Interviewer: A lone tryptophan sits on the target strand that this minibinder lies along. The target is a cation transporter dimerization domain-containing protein from Bacillales.

Target sequence: MEGTPKGSSLEKVMETIHAVKGVLNVHDLHVWSITSGKNALSCHVVLNNQISFLESQVILREIESKLQHQEIEHATIQLENEEHPHDESAICSTTKREGHH

Starting binder: SPPAYPRLSLFRDRGYRVIIIIDEESKYIVTAKVKDKNGNVVLIVRVDKNGNVVVEQYKKSKKVEKVKRRVLRIVRRMAYRILN

Predicted starting complex, target first:
Amino acid sequence: MEGTPKGSSLEKVMETIHAVKGVLNVHDLHVWSITSGKNALSCHVVLNNQISFLESQVILREIESKLQHQEIEHATIQLENEEHPHDESAICSTTKREGHH
Amino acid sequence: SPPAYPRLSLFRDRGYRVIIIIDEESKYIVTAKVKDKNGNVVLIVRVDKNGNVVVEQYKKSKKVEKVKRRVLRIVRRMAYRILN
């Protein structure tokens, strides 16, 4: 399986991460093949702003554990706190742009 | 890291899960699927390489109409950025 896994497989991976308690949103999820049968993942995971640092590490380990069961050998997960629940910028991050004020 | 083809995002809106798939190599560069709590798809929005929007709606309610309006705004914005 070259390059990116099938779309239905990617949706299952996404839903697995989102199902972990404390995860509000997942965005910019990318999956690619390292070698046959071994995949890497990167994504951003938005957590409830009431989650402590220690709780966030438990959540991270849970996510990593579940991903290994889905043939994701390496995962780079950026944890983010909820800051702007109505802001769509993180979801639409296809363009690099920064405001100066 | 190597180039990643599809990009996926998931958020909740009015009790629905919105999954957005960006795949610039596909016929449809942006696809949004809206699922209820049981995993049933209630809405699909797709944007092709020419910016044409296709909507498939499987449930009609005031909440779904509000989610649809927000999803259309998001996918059109994403498609505009990809196409320009």

How do they meet?

Designer: The binder's first strand pairs with the target's backbone at V26, D28 and L29, and its tip rests on that tryptophan, W32. Every structure and change in binding here is computed, not measured.

Interviewer: Binder P6 touches target T4 and L10, while S9 meets target H27 and hydrogen-bonds to D28's backbone. Does the P6L/S9T candidate bind more tightly than the start?

Designer: No, predicted binding is far weaker. No reliable pose emerges, so contacts can't explain why.

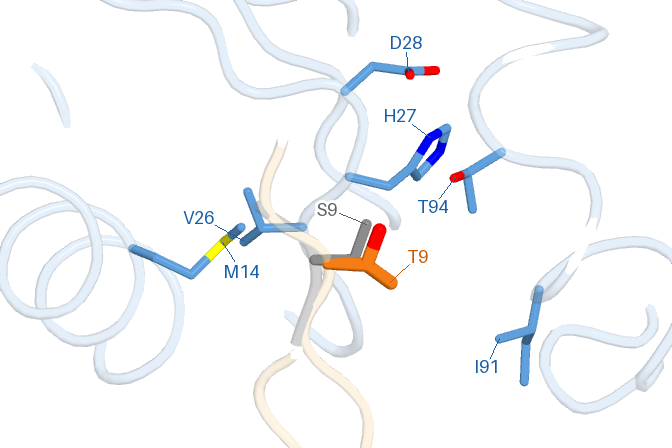
S9T near target H27 and D28, with the old side chain gray, the new one orange and target residues blue. These views use one predicted model apiece and draw its polar contacts as dashes; the text counts only contacts that most of the models share.

Interviewer: Binder L8 lies against target L10, E11, M14 and L29, and K33 forms a salt bridge with target E11. Gain, loss or no change from L8R/K33D?

Designer: A large predicted loss, with no dependable pose. Arginine may crowd that mostly greasy patch, and aspartate may repel E11.

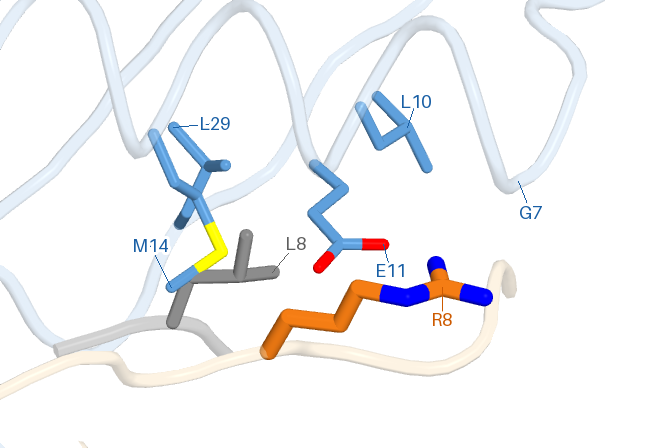
L8R beside target L10, E11, M14 and L29.

Interviewer: Binder S9 meets target H27 and D28, and R12 hydrogen-bonds to target H18. Is S9G/R12Y likely to hurt?

Designer: Yes, badly, in the prediction. The placement becomes uncertain; perhaps glycine loosens the strand, though tyrosine could also be responsible.

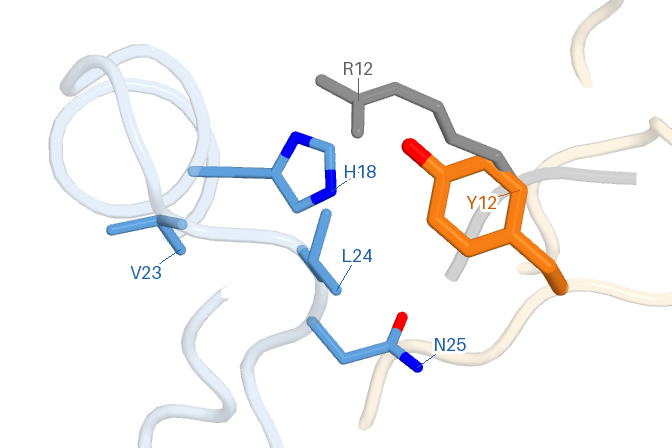
R12Y near target H18 and N25.

Interviewer: Binder L8 occupies its greasy patch, F11 touches target I91, K35 pairs with target E11 and E15, and R81 grazes the target's tail. Identify the impact of L8F/F11N/K35R/R81N.

Designer: Predicted binding strength falls sharply, leaving no credible pose. Bulk at position 8 is one suspect.

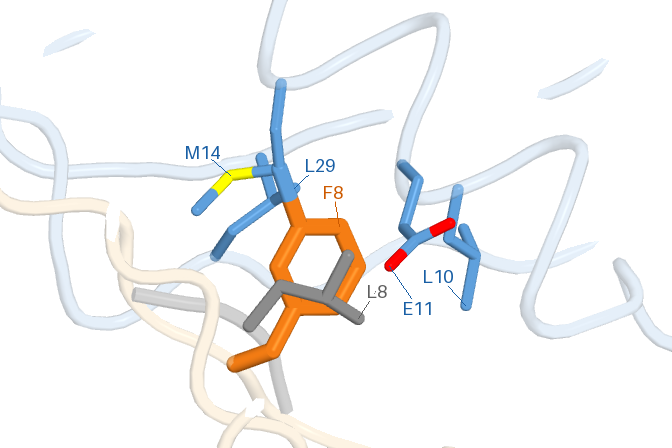
L8F among target L10, M14 and L29.

Interviewer: Binder P2 rests on target W32, L8 on target M14 and its neighbours, R12 on target H18, and I21 on target E11. What's P2M/L8W/R12L/I21K likely to do?

Designer: Greatly diminish predicted binding, again without a settled pose. Tryptophan may be too large, but the mutations can't be separated.

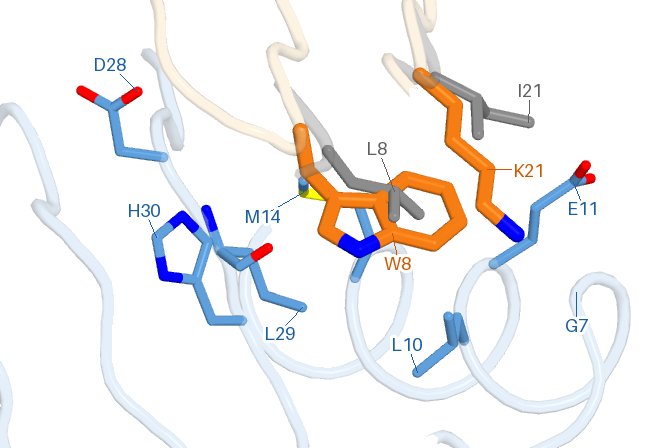
L8W and I21K, laid onto the earlier design's pose, near target L10, E11 and M14.

Interviewer: Binder R7 touches target H30, R12 target H18, and M78 target I91 and C92; R81 skims the tail. What's the outcome of R7Y/R12N/M78Q/R81N?

Designer: A predicted reduction. With no trustworthy pose, the cause stays open.

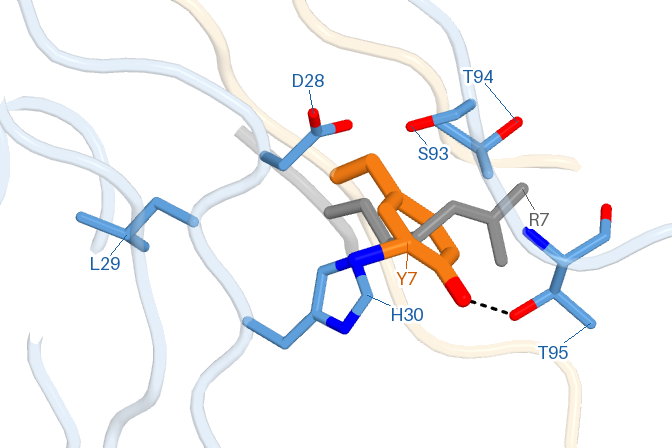
R7Y beside target H30 and T94.

Interviewer: Binder L8 also makes backbone hydrogen bonds with target D28 and L29, next to S9 on target H27. Does L8G/S9T bind more tightly?

Designer: Yes, far more tightly in the model, and it becomes the running best. G8 keeps those backbone bonds, T9 touches target H27, and binder I21 shifts onto target L10. Removing the side chain may let the strands sit closer, which would fit the losses with larger residues there.

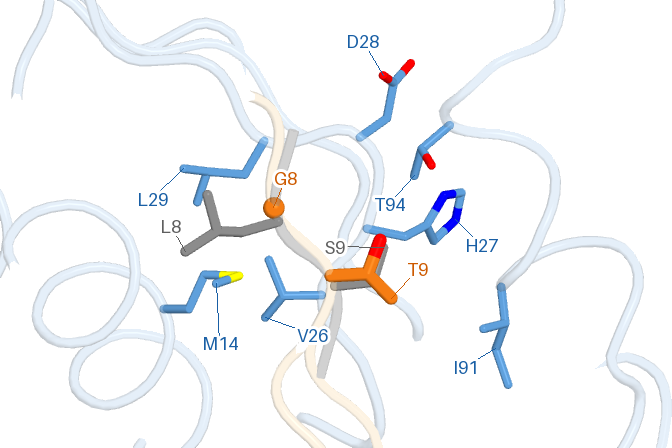
L8G and S9T along target H27, D28 and L29.

Interviewer: On the binder's helix, R73 forms a salt bridge with target E88, and I74 touches target E88, I91 and C92. Gain, loss or no change from R73E/I74V?

Designer: No real predicted change, so the running best stands. The bridge disappears and V74 only brushes I91, suggesting these contacts contribute little.

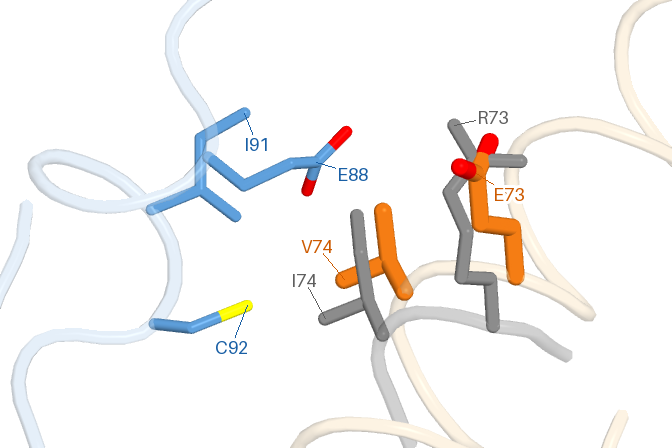
R73E and I74V near target E88, I91 and C92.

Interviewer: Binder I20 grazes target M14, and K35 pairs with target E11 and E15. Is I20R/K35L likely to hurt?

Designer: Yes, the predicted damage is large, and no pose is convincing. Leucine can't pair with those glutamates, though arginine might also disturb the binder's fold.

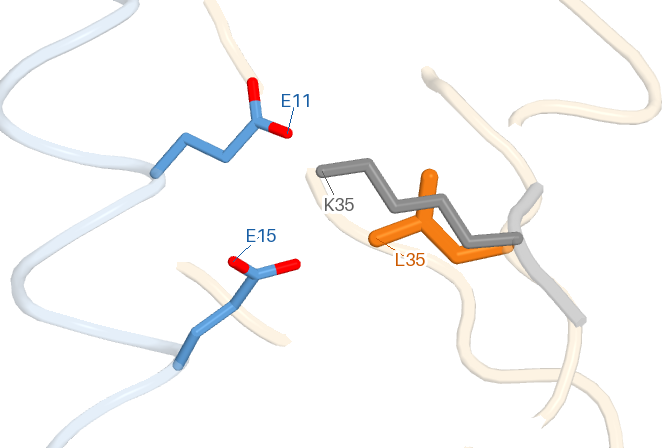
K35L, laid onto the earlier design's pose, facing target E11 and E15.

Interviewer: Binder R12 lies against target H18, while S26 makes no lasting contact. Identify the impact of R12M/S26A.

Designer: Predicted binding strength increases, giving a new running best. M12 stays on H18, A26 remains uninvolved, and binder T9 gains a hydrogen bond to target V26's backbone. Methionine may suit the histidine's flat face, though neither mutation is tested alone.

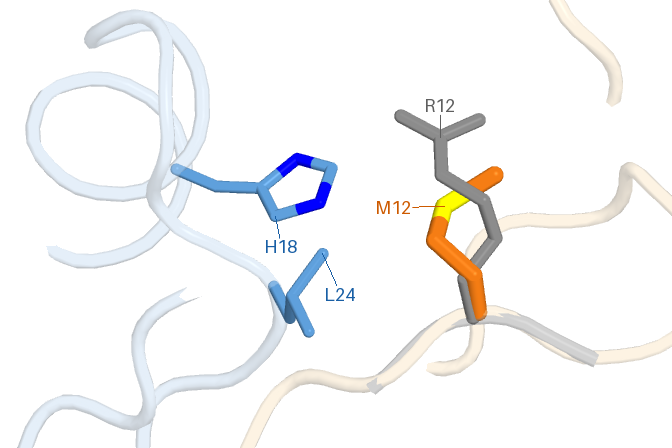
R12M beside target H18 and L24.

Interviewer: Binder P6 touches target T4, T9 target V26 and H27, and M12 target H18; R81 hydrogen-bonds to target C92's backbone. What's P6L/T9Y/M12Q/R81E likely to do?

Designer: Diminish predicted binding. Y9 and Q12 hydrogen-bond to target D28 and H18, and L6 touches target K6, but E81 lets go and other contacts with the target's tail fade. The new bonds apparently don't compensate.

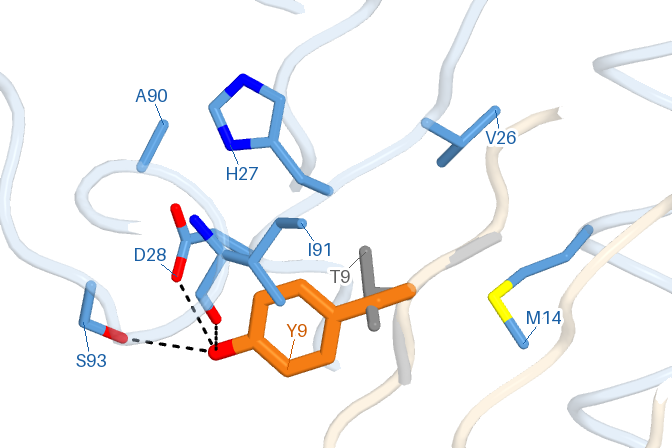
T9Y near target H27 and D28.

Interviewer: From the same P6, T9 and R81 contacts, with binder I21 on target L10, what's the outcome of P6L/T9A/I21M/R81E?

Designer: A predicted improvement, and the new running best. L6 touches target P5, K6 and L10 and hydrogen-bonds to V31's backbone, which proline, lacking an amide hydrogen, cannot donate to. A9 keeps target H27, M21 spans target L10 and E11, and E81 skims the tail. P6L also appears in losing candidates, so its value probably depends on its partners.

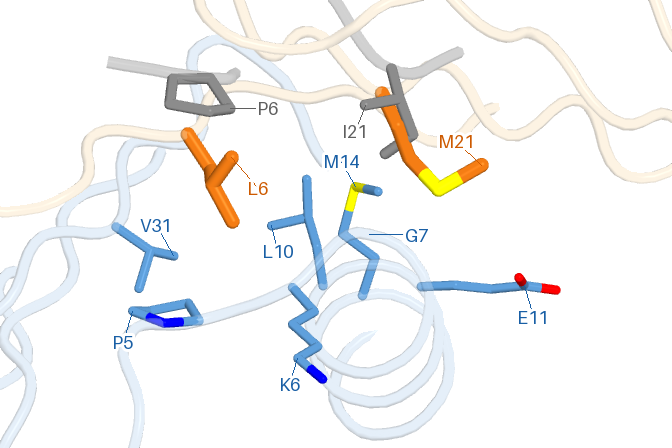
P6L and I21M near target K6, L10, E11 and V31.

Interviewer: Binder L10 nestles against target M14, E15 and H18, and R73 pairs with target E88. Does L10Q/R73K bind more tightly than the running best?

Designer: No, predicted binding is much weaker. K73 keeps the salt bridge, while Q10 hydrogen-bonds to H18 but loses M14 and E15. Since reversing the charge at 73 was tolerated earlier, lost hydrophobic packing is the likelier cause.

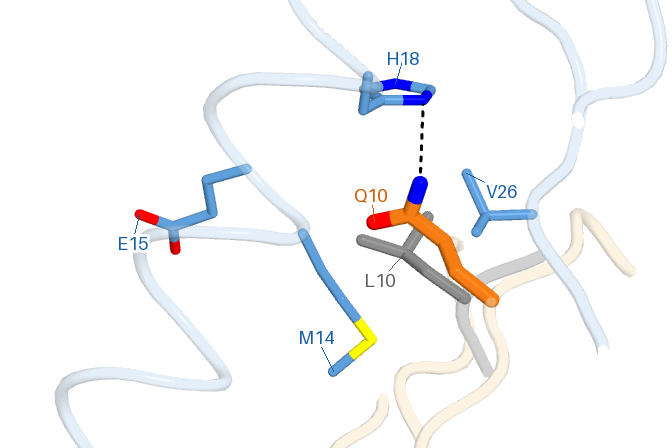
L10Q beside target M14, E15 and H18.

Interviewer: Binder R7 touches target H30, and M21 touches target L10 and E11. Gain, loss or no change from R7L/M21F?

Designer: A large predicted loss. L7 keeps H30 and adds target T94, while F21 moves to target G7 and S8. The rigid ring may not fit where methionine does, though losing the arginine could matter too.

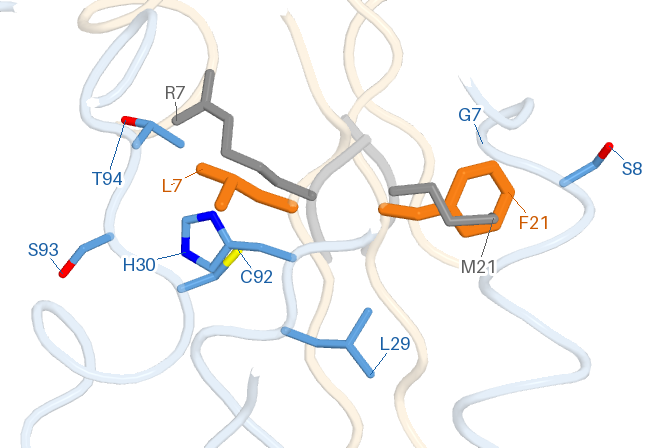
R7L and M21F near target G7, S8, H30 and T94.

Interviewer: Binder F11 lies on target N25 and I91, and I74 now has no stable contact. Is F11R/I74S likely to hurt?

Designer: No, the predicted interaction stays about the same, and the running best is kept. R11 only brushes those residues and S74 stays uninvolved, so this edge seems forgiving.

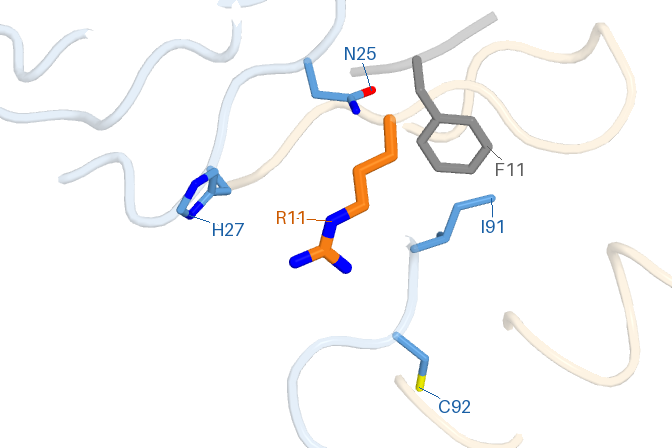
F11R near target N25 and I91.

Interviewer: Binder G8 hydrogen-bonds to target L29's backbone, and M78 touches target C92. Identify the impact of G8K/M78I.

Designer: Predicted binding strength drops steeply, with no reliable pose. Lysine probably crowds the strand pairing, although M78I may contribute.

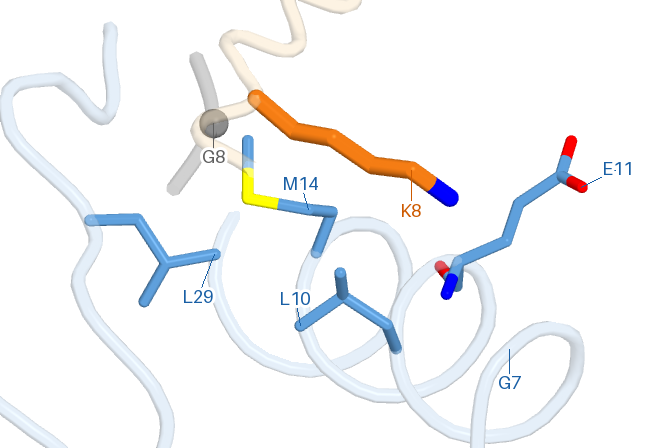
G8K facing target L10, M14 and L29.

Interviewer: Which design comes out best overall?

Designer: The one carrying P6L/L8G/S9A/R12M/I21M/S26A/R81E, predicted to bind far better than the start.

Its sequence: SPPAYLRGALFMDRGYRVIIMIDEEAKYIVTAKVKDKNGNVVLIVRVDKNGNVVVEQYKKSKKVEKVKRRVLRIVRRMAYEILN

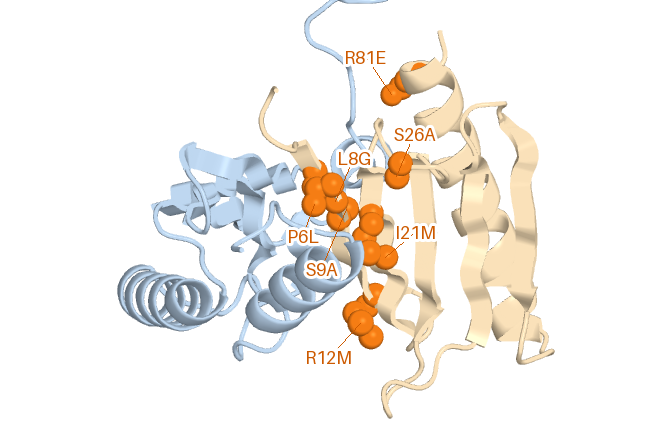
The final complex, with the target pale blue, the binder pale orange and side chains differing from the start as orange spheres.

Interviewer: What does this target want from a binder?

Designer: The predictions favor a strand whose positions 6, 8 and 10 pair with target V31, L29 and V26. On the binder, they favor glycine at 8, a small residue at 9, leucines at 6 and 10, and methionines at 12 and 21, against target H18 and L10. The best design also keeps binder R7 on target H30, and R17, K33 and K35 facing the target's acidic E11 and E15. Binder positions 11, 73 and 74 look tolerant. Most mutations come in groups, so these are inferences, but the things to avoid appear to be bulk at 8, a polar residue at 10, a ring at 21, and removing the positive charges opposite those glutamates.